Researcher: How does a binder cover a mostly helical surface where greasy side chains lie among amides and charges, without leaving the polar groups stranded? That is the problem posed by this site on an XRE family transcriptional regulator.

The target sequence is: MISNLIKNDIERNPRMKRTYQDQDEALEFAMAVVKLRDELGWSQRKLADALGKPQSTIARIENGDSKPNLDTMEAIARVTNKQLKIAYI

The starting minibinder is: MSIAEELYEIFADFDDTSFGYGSGRAFVERELREAERRGLTDLQLVINAYNKVDLLVEILEYRRAPPAEIERAKSTRAGLAALLERKRREQ

Folding the sequences together gives this model.
């Protein structure tokens, strides 16, 4: 199971915990943005234009290649009329 | 067999133009470059690759992509899972 492999790697390499968390968060946000755009009927370009950002920025978020910073997460919520829900777990 | 050779074999039939990963060879080349830049171990590299393919499967299912596309992505994910298990035992 992949989750056990990650836990074991963190035990052996504690510094990797942040790295795996960042990837997990990026992948979760990627799916959220894909679903949000589909719900609205928006293209990547339309979302990027609404944010004042290059289309490539949206593409990298949706590919899971980068985790957006908090300002970008909030801007996405604002232009799509959604609320950003954050929890510490 | 080197990690690169194992990954190229697992991704032999992979091709994703819809999500932007491209051909299997191109995907593996990018992942190898990223791993070198970040100093990742082979295990960490394969974990990253698995997570990206797993996201692809989730997106394809959400969009109700043709079943053959979903199954190809799942097959690639399964190959990565098998590789992860081998690397775990070697560690």
């Amino acid at each position: 199971m992949i989750s056990n492999l990650i836990k074991n790697d963190i035990e052996r390499n504690p510094r990797m915990k942040r790295t795996y968390q960042d990837q997990d968060e990026a992948l979760e946000f990627a799916m959220a943005v894909v679903k949000l755009r589909d719900e609205l009927g928006w293209s990547q370009r339309k979302l990027a234009d609404a944010l004042g950002k290059p289309q490539s920025t949206i593409a990298r978020i949706e590919n899971g290649d980068s985790k957006p910073n908090l300002d970008t997460m909030e801007a996405i919520a604002r232009v799509t009329n959604k609320q950003l829900k954050i929890a510490y777990i | 067999m080197s990690i690169a050779e194992e990954l190229y074999e697992i991704f032999a039939d992979f091709d994703d133009t819809s999500f932007g990963y491209g051909s299997g060879r191109a995907f593996v080349e990018r992942e190898l470059r990223e791993a070198e830049r970040r100093g990742l171990t082979d295990l960490q590299l394969v974990i990253n690759a698995y997570n990206k393919v797993d996201l692809l499967v989730e997106i394809l299912e959400y969009r109700r992509a043709p079943p053959a596309e979903i199954e190809r992505a799942k097959s690639t994910r399964a190959g990565l899972a098998a590789l992860l298990e081998r690397k775990r035992r070697e560690q």

Modeller: Every structure and every change in binding discussed here is computed, not measured. The binder relies mainly on its third helix. There, Ile47 sits against target Ile2, Ile6 and Tyr20, Asn48 and Asn51 hydrogen-bond to target Gln23, and Leu55, Ile59 and Tyr62 follow the target helix from Leu27 to Asp38.

Researcher: Suppose someone swaps Ile47Phe/Asn48Gln into the binder. Is that an upgrade?

Modeller: No, a predicted downgrade, so the starting design stays. The variant cannot be placed reliably on the target, leaving no new contacts to compare. A phenyl ring may be too bulky for the hydrophobic patch that Ile47 covers, but this pair alone cannot assign blame.

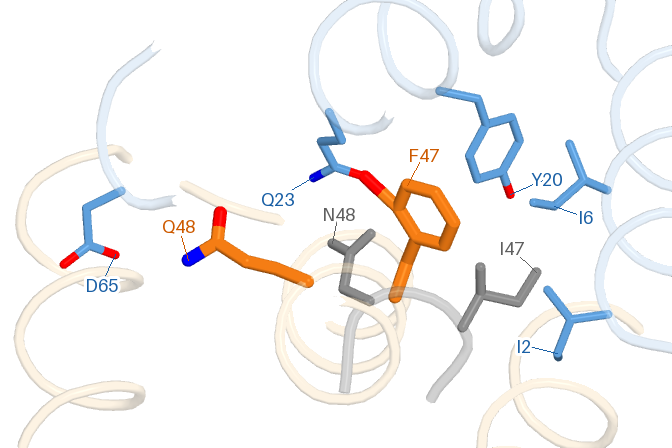
Ile47Phe/Asn48Gln near target Ile2, Ile6, Tyr20 and Gln23, with old side chains gray, new ones orange and target residues blue. The close-ups each come from a single predicted structure, whose polar contacts are dashed; the text counts only contacts that most of the models share.

Researcher: Which direction does binding move with Leu55Asn?

Modeller: It stays flat in the prediction, and the edit is not kept. Asparagine rests against target Leu27 as leucine does, although binder Asn51 loses its packing on target Gln23 and Leu27. Leucine's greasiness apparently earns little at this spot in the third helix.

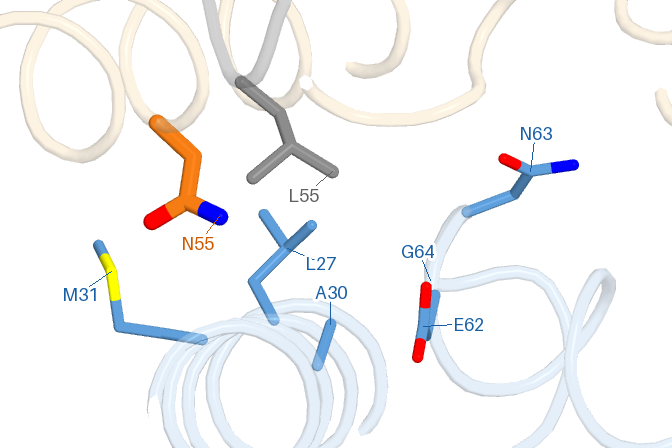
Leu55Asn with target Leu27, Ala30, Met31, Glu62 and Asn63.

Researcher: Suppose Asn48Gln is present alone. Does this become a poorer binder?

Modeller: No, it is predicted to be a far better one, and becomes the best design so far. Position 48 still lies against target Gln23, but now hydrogen-bonds to it through the binder's backbone. Binder Arg38 gains a hydrogen bond to target Thr19, and binder Leu40 and Leu84 reach target Met16 and Met1 respectively, while binder Asn51 loses packing. The longer amide may let the binder settle differently. This also points to Ile47Phe as the liability in the earlier pair.

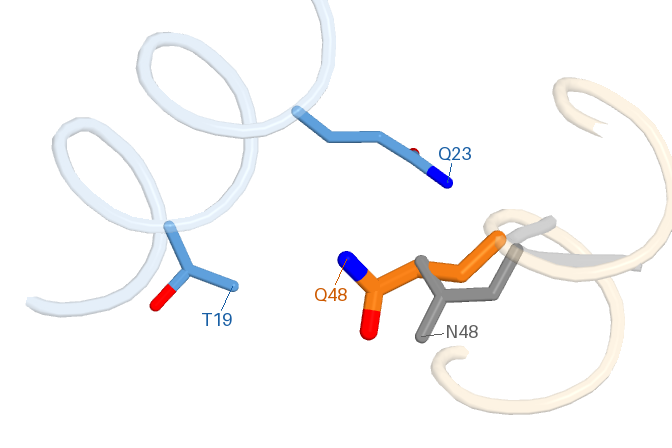
Asn48Gln beside target Thr19 and Gln23.

Researcher: What about Arg38Thr/Gln48Asn? Is it worth it?

Modeller: Probably not; binding is predicted to fall sharply, so neither edit stays. Threonine in the second helix loses arginine's hydrogen bond to target Thr19, and Asn48 only grazes target Gln23. Binder Asn51 also loses its bond to that glutamine, and binder Leu40 leaves target Met16. Either edit could contribute.

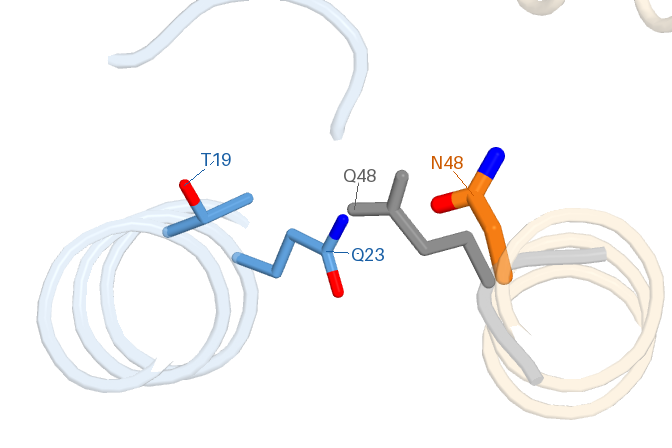
The Gln48Asn edit of the pair, beside target Thr19 and Gln23.

Researcher: How does Asp16Gly fare against the best design so far?

Modeller: It fares better in the prediction and is carried forward. Neither residue at this loop position holds a contact with the target, and some contacts disappear elsewhere, including that of binder Arg38 with target Thr19. The contacts do not explain the gain. Glycine might ease the loop's conformation, or removing a charge might help.

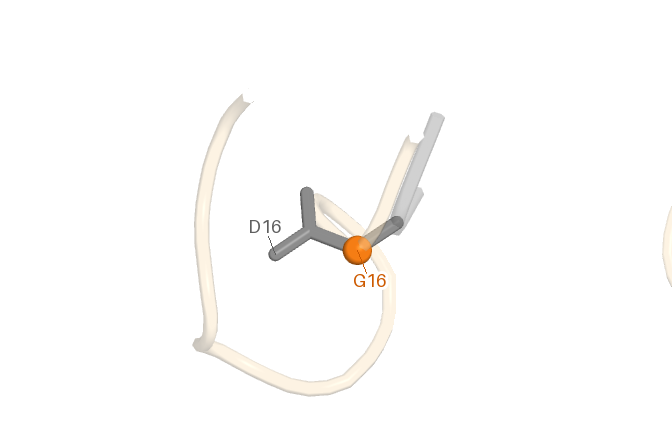
Asp16Gly, with no target residue close enough to be drawn.

Researcher: Does Leu55Tyr hurt binding?

Modeller: No, it is predicted to help, and it is kept. In the current design leucine touches target Leu27, Met31 and Asn63. Tyrosine lies against target Leu27, Ala30 and Met31, and hydrogen-bonds to the backbone of target Ala30 and Glu62. A ring tipped with a hydroxyl plausibly suits a hydrophobic patch bordered by polar backbone groups, which the shorter asparagine probably cannot reach.

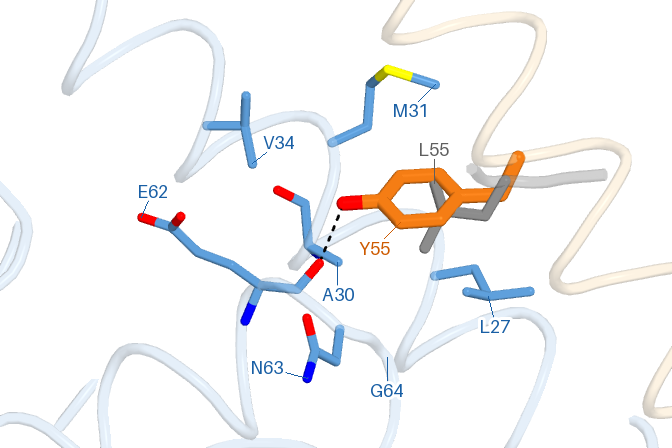
Leu55Tyr among target Leu27, Ala30, Met31, Glu62 and Asn63.

Researcher: Suppose someone now swaps in Gln48Asn by itself. Is that an upgrade?

Modeller: No, a computed downgrade, so Gln48 stays. Asparagine retains the packing and the backbone hydrogen bond with target Gln23, and even adds a side-chain bond. The contacts therefore do not account for the loss, though it agrees with the earlier comparison of these two amides.

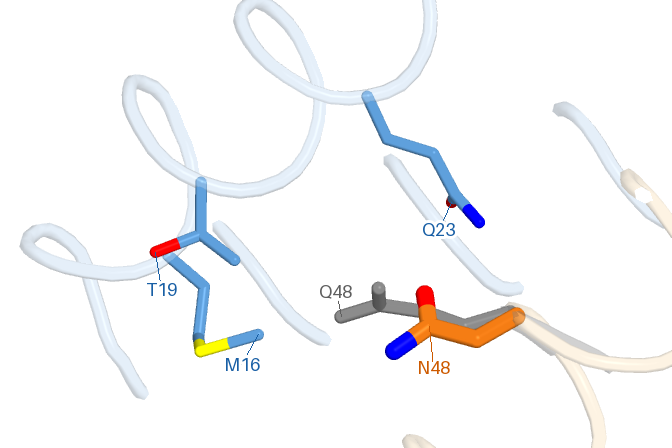
Gln48Asn with target Met16, Thr19 and Gln23.

Researcher: Which way does binding move with Asn51Val?

Modeller: Downward, as modelled, so Asn51 stays in the third helix. Valine still touches target Gln23 but cannot hydrogen-bond to it, and nearby binder Gln48 trades its packing and backbone bond there for a side-chain bond. The likely cost is covering a target amide while taking away one of its partners.

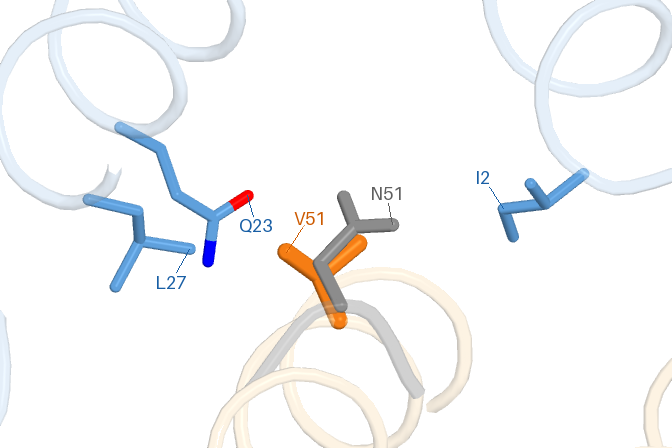
Asn51Val with target Ile2, Gln23 and Leu27.

Researcher: With Leu84Ile present, does the binder become poorer?

Modeller: Yes, poorer binding is expected, and the edit is dropped. From the fourth helix, leucine leans on target Ile2 and Leu5, whereas isoleucine hardly reaches them. The two are equally large, but isoleucine branches next to the backbone, which may fit this helical position less well.

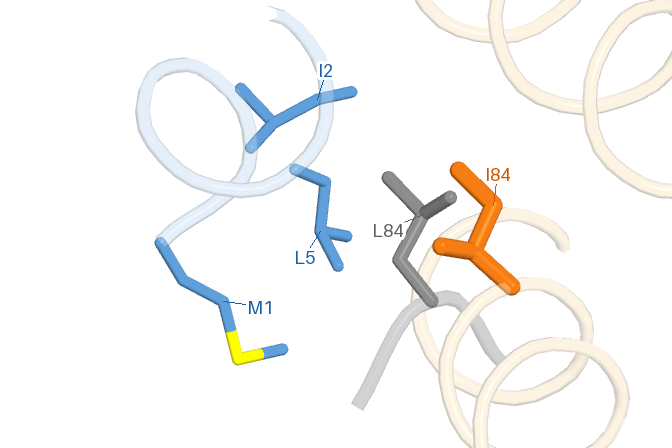
Leu84Ile near target Met1, Ile2 and Leu5.

Researcher: I am thinking about Tyr62Glu/Arg63His for the binder. Worth it?

Modeller: Probably not; a large fall in binding is predicted, and both edits are set aside. Before the change, binder Tyr62 lies against target Lys35 and Asp38, and binder Arg63 forms a salt bridge with that aspartate. The variant has no dependable bound arrangement. Putting an acid near target Asp38 while removing its positive partner could be the trouble, but the two effects cannot be separated here.

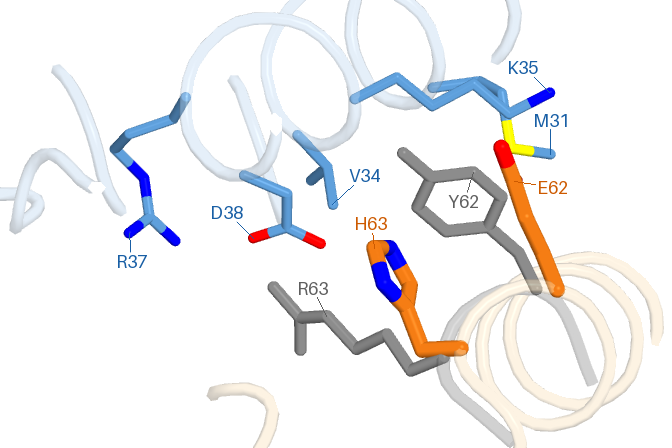
Tyr62Glu/Arg63His laid onto the earlier design's pose, with target Val34, Lys35, Arg37 and Asp38.

Researcher: How does Glu34Arg/Leu84Ala compare with the best design so far?

Modeller: It is predicted to fare better, and both edits go forward. In the second helix, Glu34 has no lasting target contact, whereas arginine forms a salt bridge with target Asp65. Ala84 gives up most of leucine's contact with target Ile2 and Leu5, while binder Ile47 picks up that Leu5. The new charge pair is an attractive explanation, but alanine also favors helices, and neither edit appears alone.

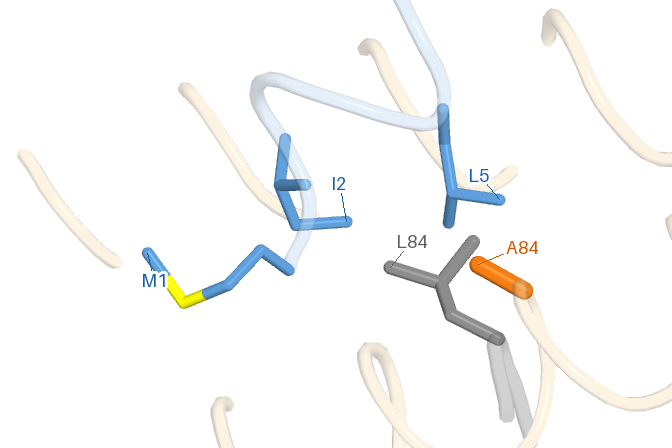
The Leu84Ala edit of the pair, near target Met1, Ile2 and Leu5.

Researcher: Does Gln48Ser hurt binding?

Modeller: No, predicted binding is essentially unchanged, and Gln48 stays. Serine keeps the backbone and side-chain hydrogen bonds to target Gln23 without glutamine's packing. Since so small a residue suffices, length alone cannot explain glutamine's advantage over asparagine.

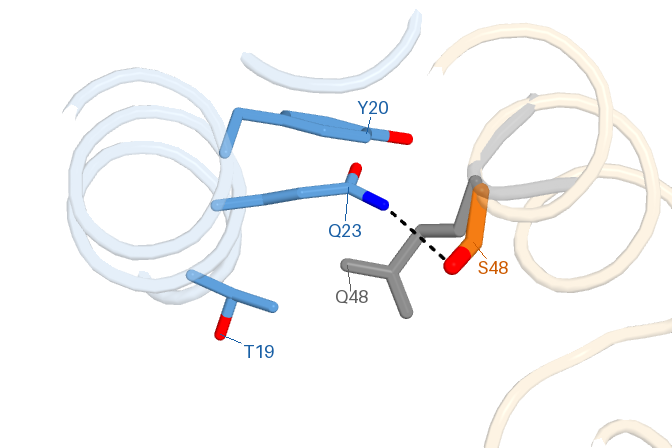
Gln48Ser with target Thr19, Tyr20 and Gln23.

Researcher: Would swapping in Arg63Gln be an upgrade?

Modeller: No, a predicted downgrade, so arginine remains. Binder Arg63 sits near the like charge of target Arg37 but pairs with target Asp38. Glutamine removes both interactions and merely brushes target Val34. The salt bridge seems to be worth more than the repulsion costs.

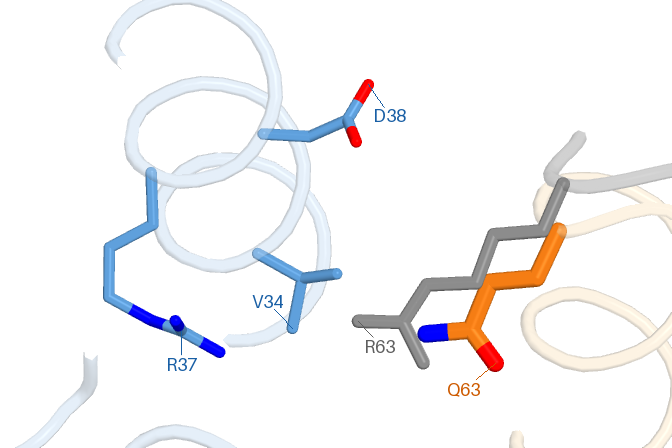
Arg63Gln facing target Val34, Arg37 and Asp38.

Researcher: Where does binding go with Phe19Val?

Modeller: Nowhere; the prediction stays flat, and Phe19 is retained. This loop residue loses its contact with target Val34, and valine only skims target Asn63. Binder Tyr55 gains packing against target Glu62 and Asn63, so either that compensates or the phenyl ring contributes little.

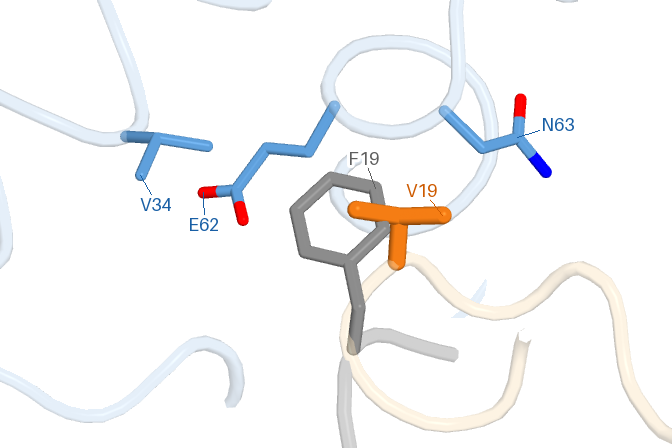
Phe19Val near target Val34, Glu62 and Asn63.

Researcher: Suppose Gln44Phe is present. Is the binder poorer for it?

Modeller: No, it is modelled as about as good as before, and the edit is not adopted. Early in the third helix, glutamine hydrogen-bonds to target Asp9 and touches target Met16. Phenylalanine gives up the bond and spreads over target Met16, Thr19 and Tyr20, while binder Leu40 loses that methionine. It looks like an even exchange of polar contact for packing.

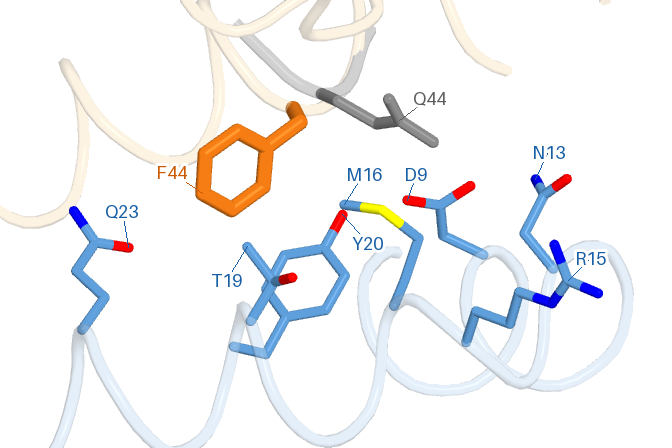
Gln44Phe among target Asp9, Met16, Thr19 and Tyr20.

Researcher: Is Gln48Glu worth making?

Modeller: Not for binding; no change is expected, so glutamine stays. Glutamate keeps the packing and backbone bond with target Gln23 but loses the side-chain bond. The salt bridge from binder Arg34 to target Asp65 also disappears, which cautions against treating that bridge as essential.

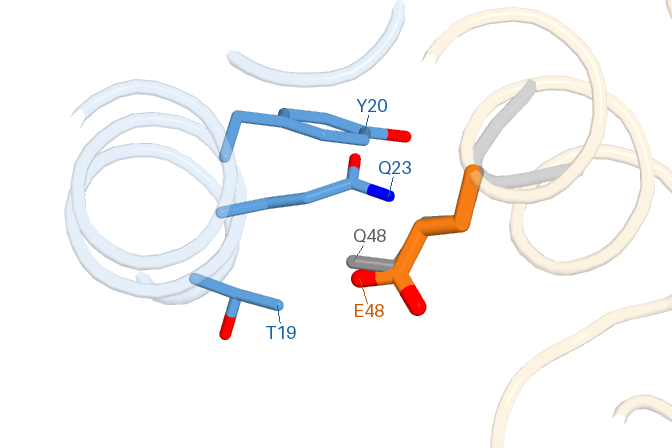
Gln48Glu beside target Thr19, Tyr20 and Gln23.

Researcher: Briefly, how does Tyr55Leu/Glu58Leu fare against the best design so far?

Modeller: It fares worse in the prediction, and neither edit is kept. Leu55 still touches target Leu27 and Met31, but lacks tyrosine's contact with target Ala30 and its bond to the backbone of target Glu62. One helical turn along, Leu58 meets target Met31 as glutamate does. Losing tyrosine is the likelier cause, given the earlier single edit at 55, though Glu58Leu may contribute.

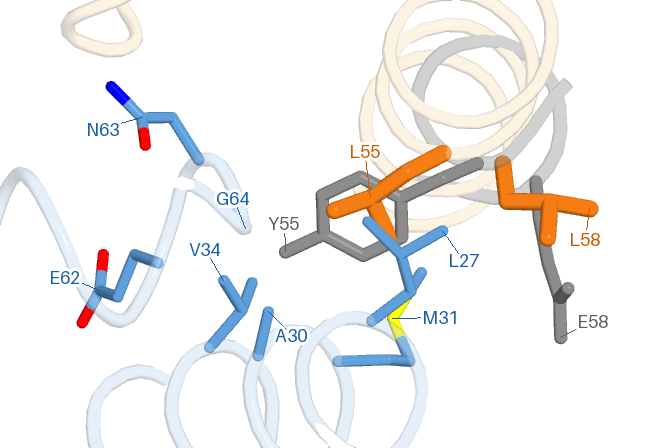
Tyr55Leu/Glu58Leu with target Leu27, Ala30, Met31 and Glu62.

Researcher: Does Phe19Leu/Gln48Phe hurt binding?

Modeller: No, computed binding is essentially unchanged, and the pair is not carried forward. Leu19 leaves target Val34 and makes only glancing contact with target Glu62 and Asn63. Phe48 loses the side-chain bond to target Gln23, keeps the backbone one, and extends its packing to target Thr19 and Tyr20. Both positions seem tolerant, although opposing effects could be cancelling.

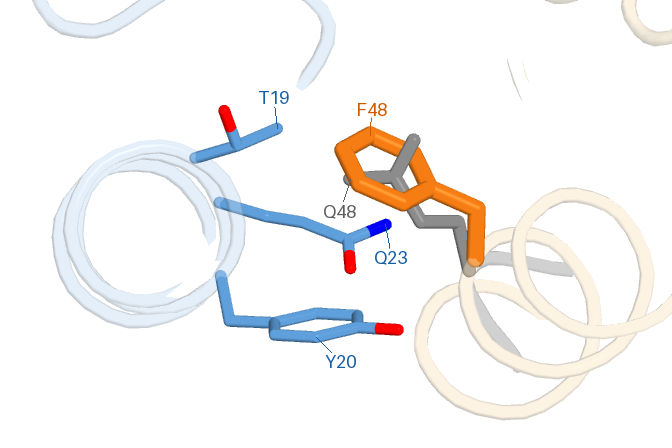
The Gln48Phe edit of the pair, with target Thr19, Tyr20 and Gln23.

Researcher: Which design ranks highest overall?

Modeller: The one carrying Asp16Gly/Glu34Arg/Asn48Gln/Leu55Tyr/Leu84Ala. It is predicted to bind far better than the start, and its interface is modelled with confidence.

Its sequence is: MSIAEELYEIFADFDGTSFGYGSGRAFVERELRRAERRGLTDLQLVIQAYNKVDYLVEILEYRRAPPAEIERAKSTRAGLAALAERKRREQ

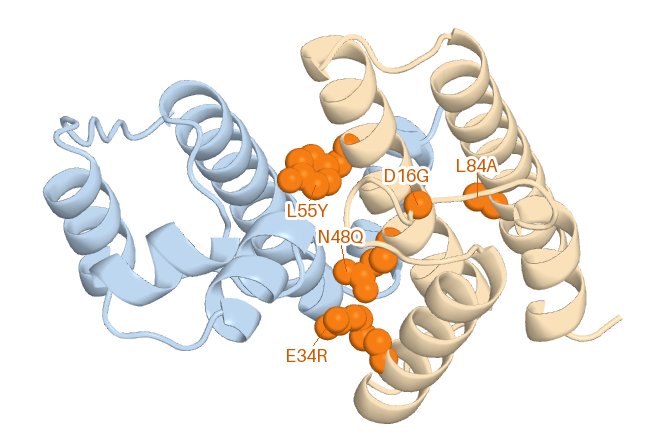
The whole final complex, with the target pale blue, the binder pale orange and side chains that differ from the start as orange spheres.

Researcher: So what does this target want from a binder?

Modeller: The predictions favor a third helix that combines hydrophobic cover with well-placed polar partners. That means isoleucine at 47 against target Leu5, Ile6 and Tyr20, asparagine at 51 bonding to target Gln23, and tyrosine at 55 covering target Leu27, Ala30 and Met31 while reaching the target backbone. Further along, binder Ile59 and Tyr62 supply packing, and arginine at 63 pairs with target Asp38. Outside that helix, they favor glycine at 16, and arginine at 34 together with alanine at 84.

Binder positions 19 and 44 appear to allow some variety. So does 48, where serine, glutamate and, in a paired edit, phenylalanine roughly match glutamine. The predictions argue against asparagine at 48, valine at 51, isoleucine at 84 and probably phenylalanine at 47. They also disfavor giving up the tyrosine at 55 or the positive charge at 63, especially when histidine at 63 comes with glutamate at 62.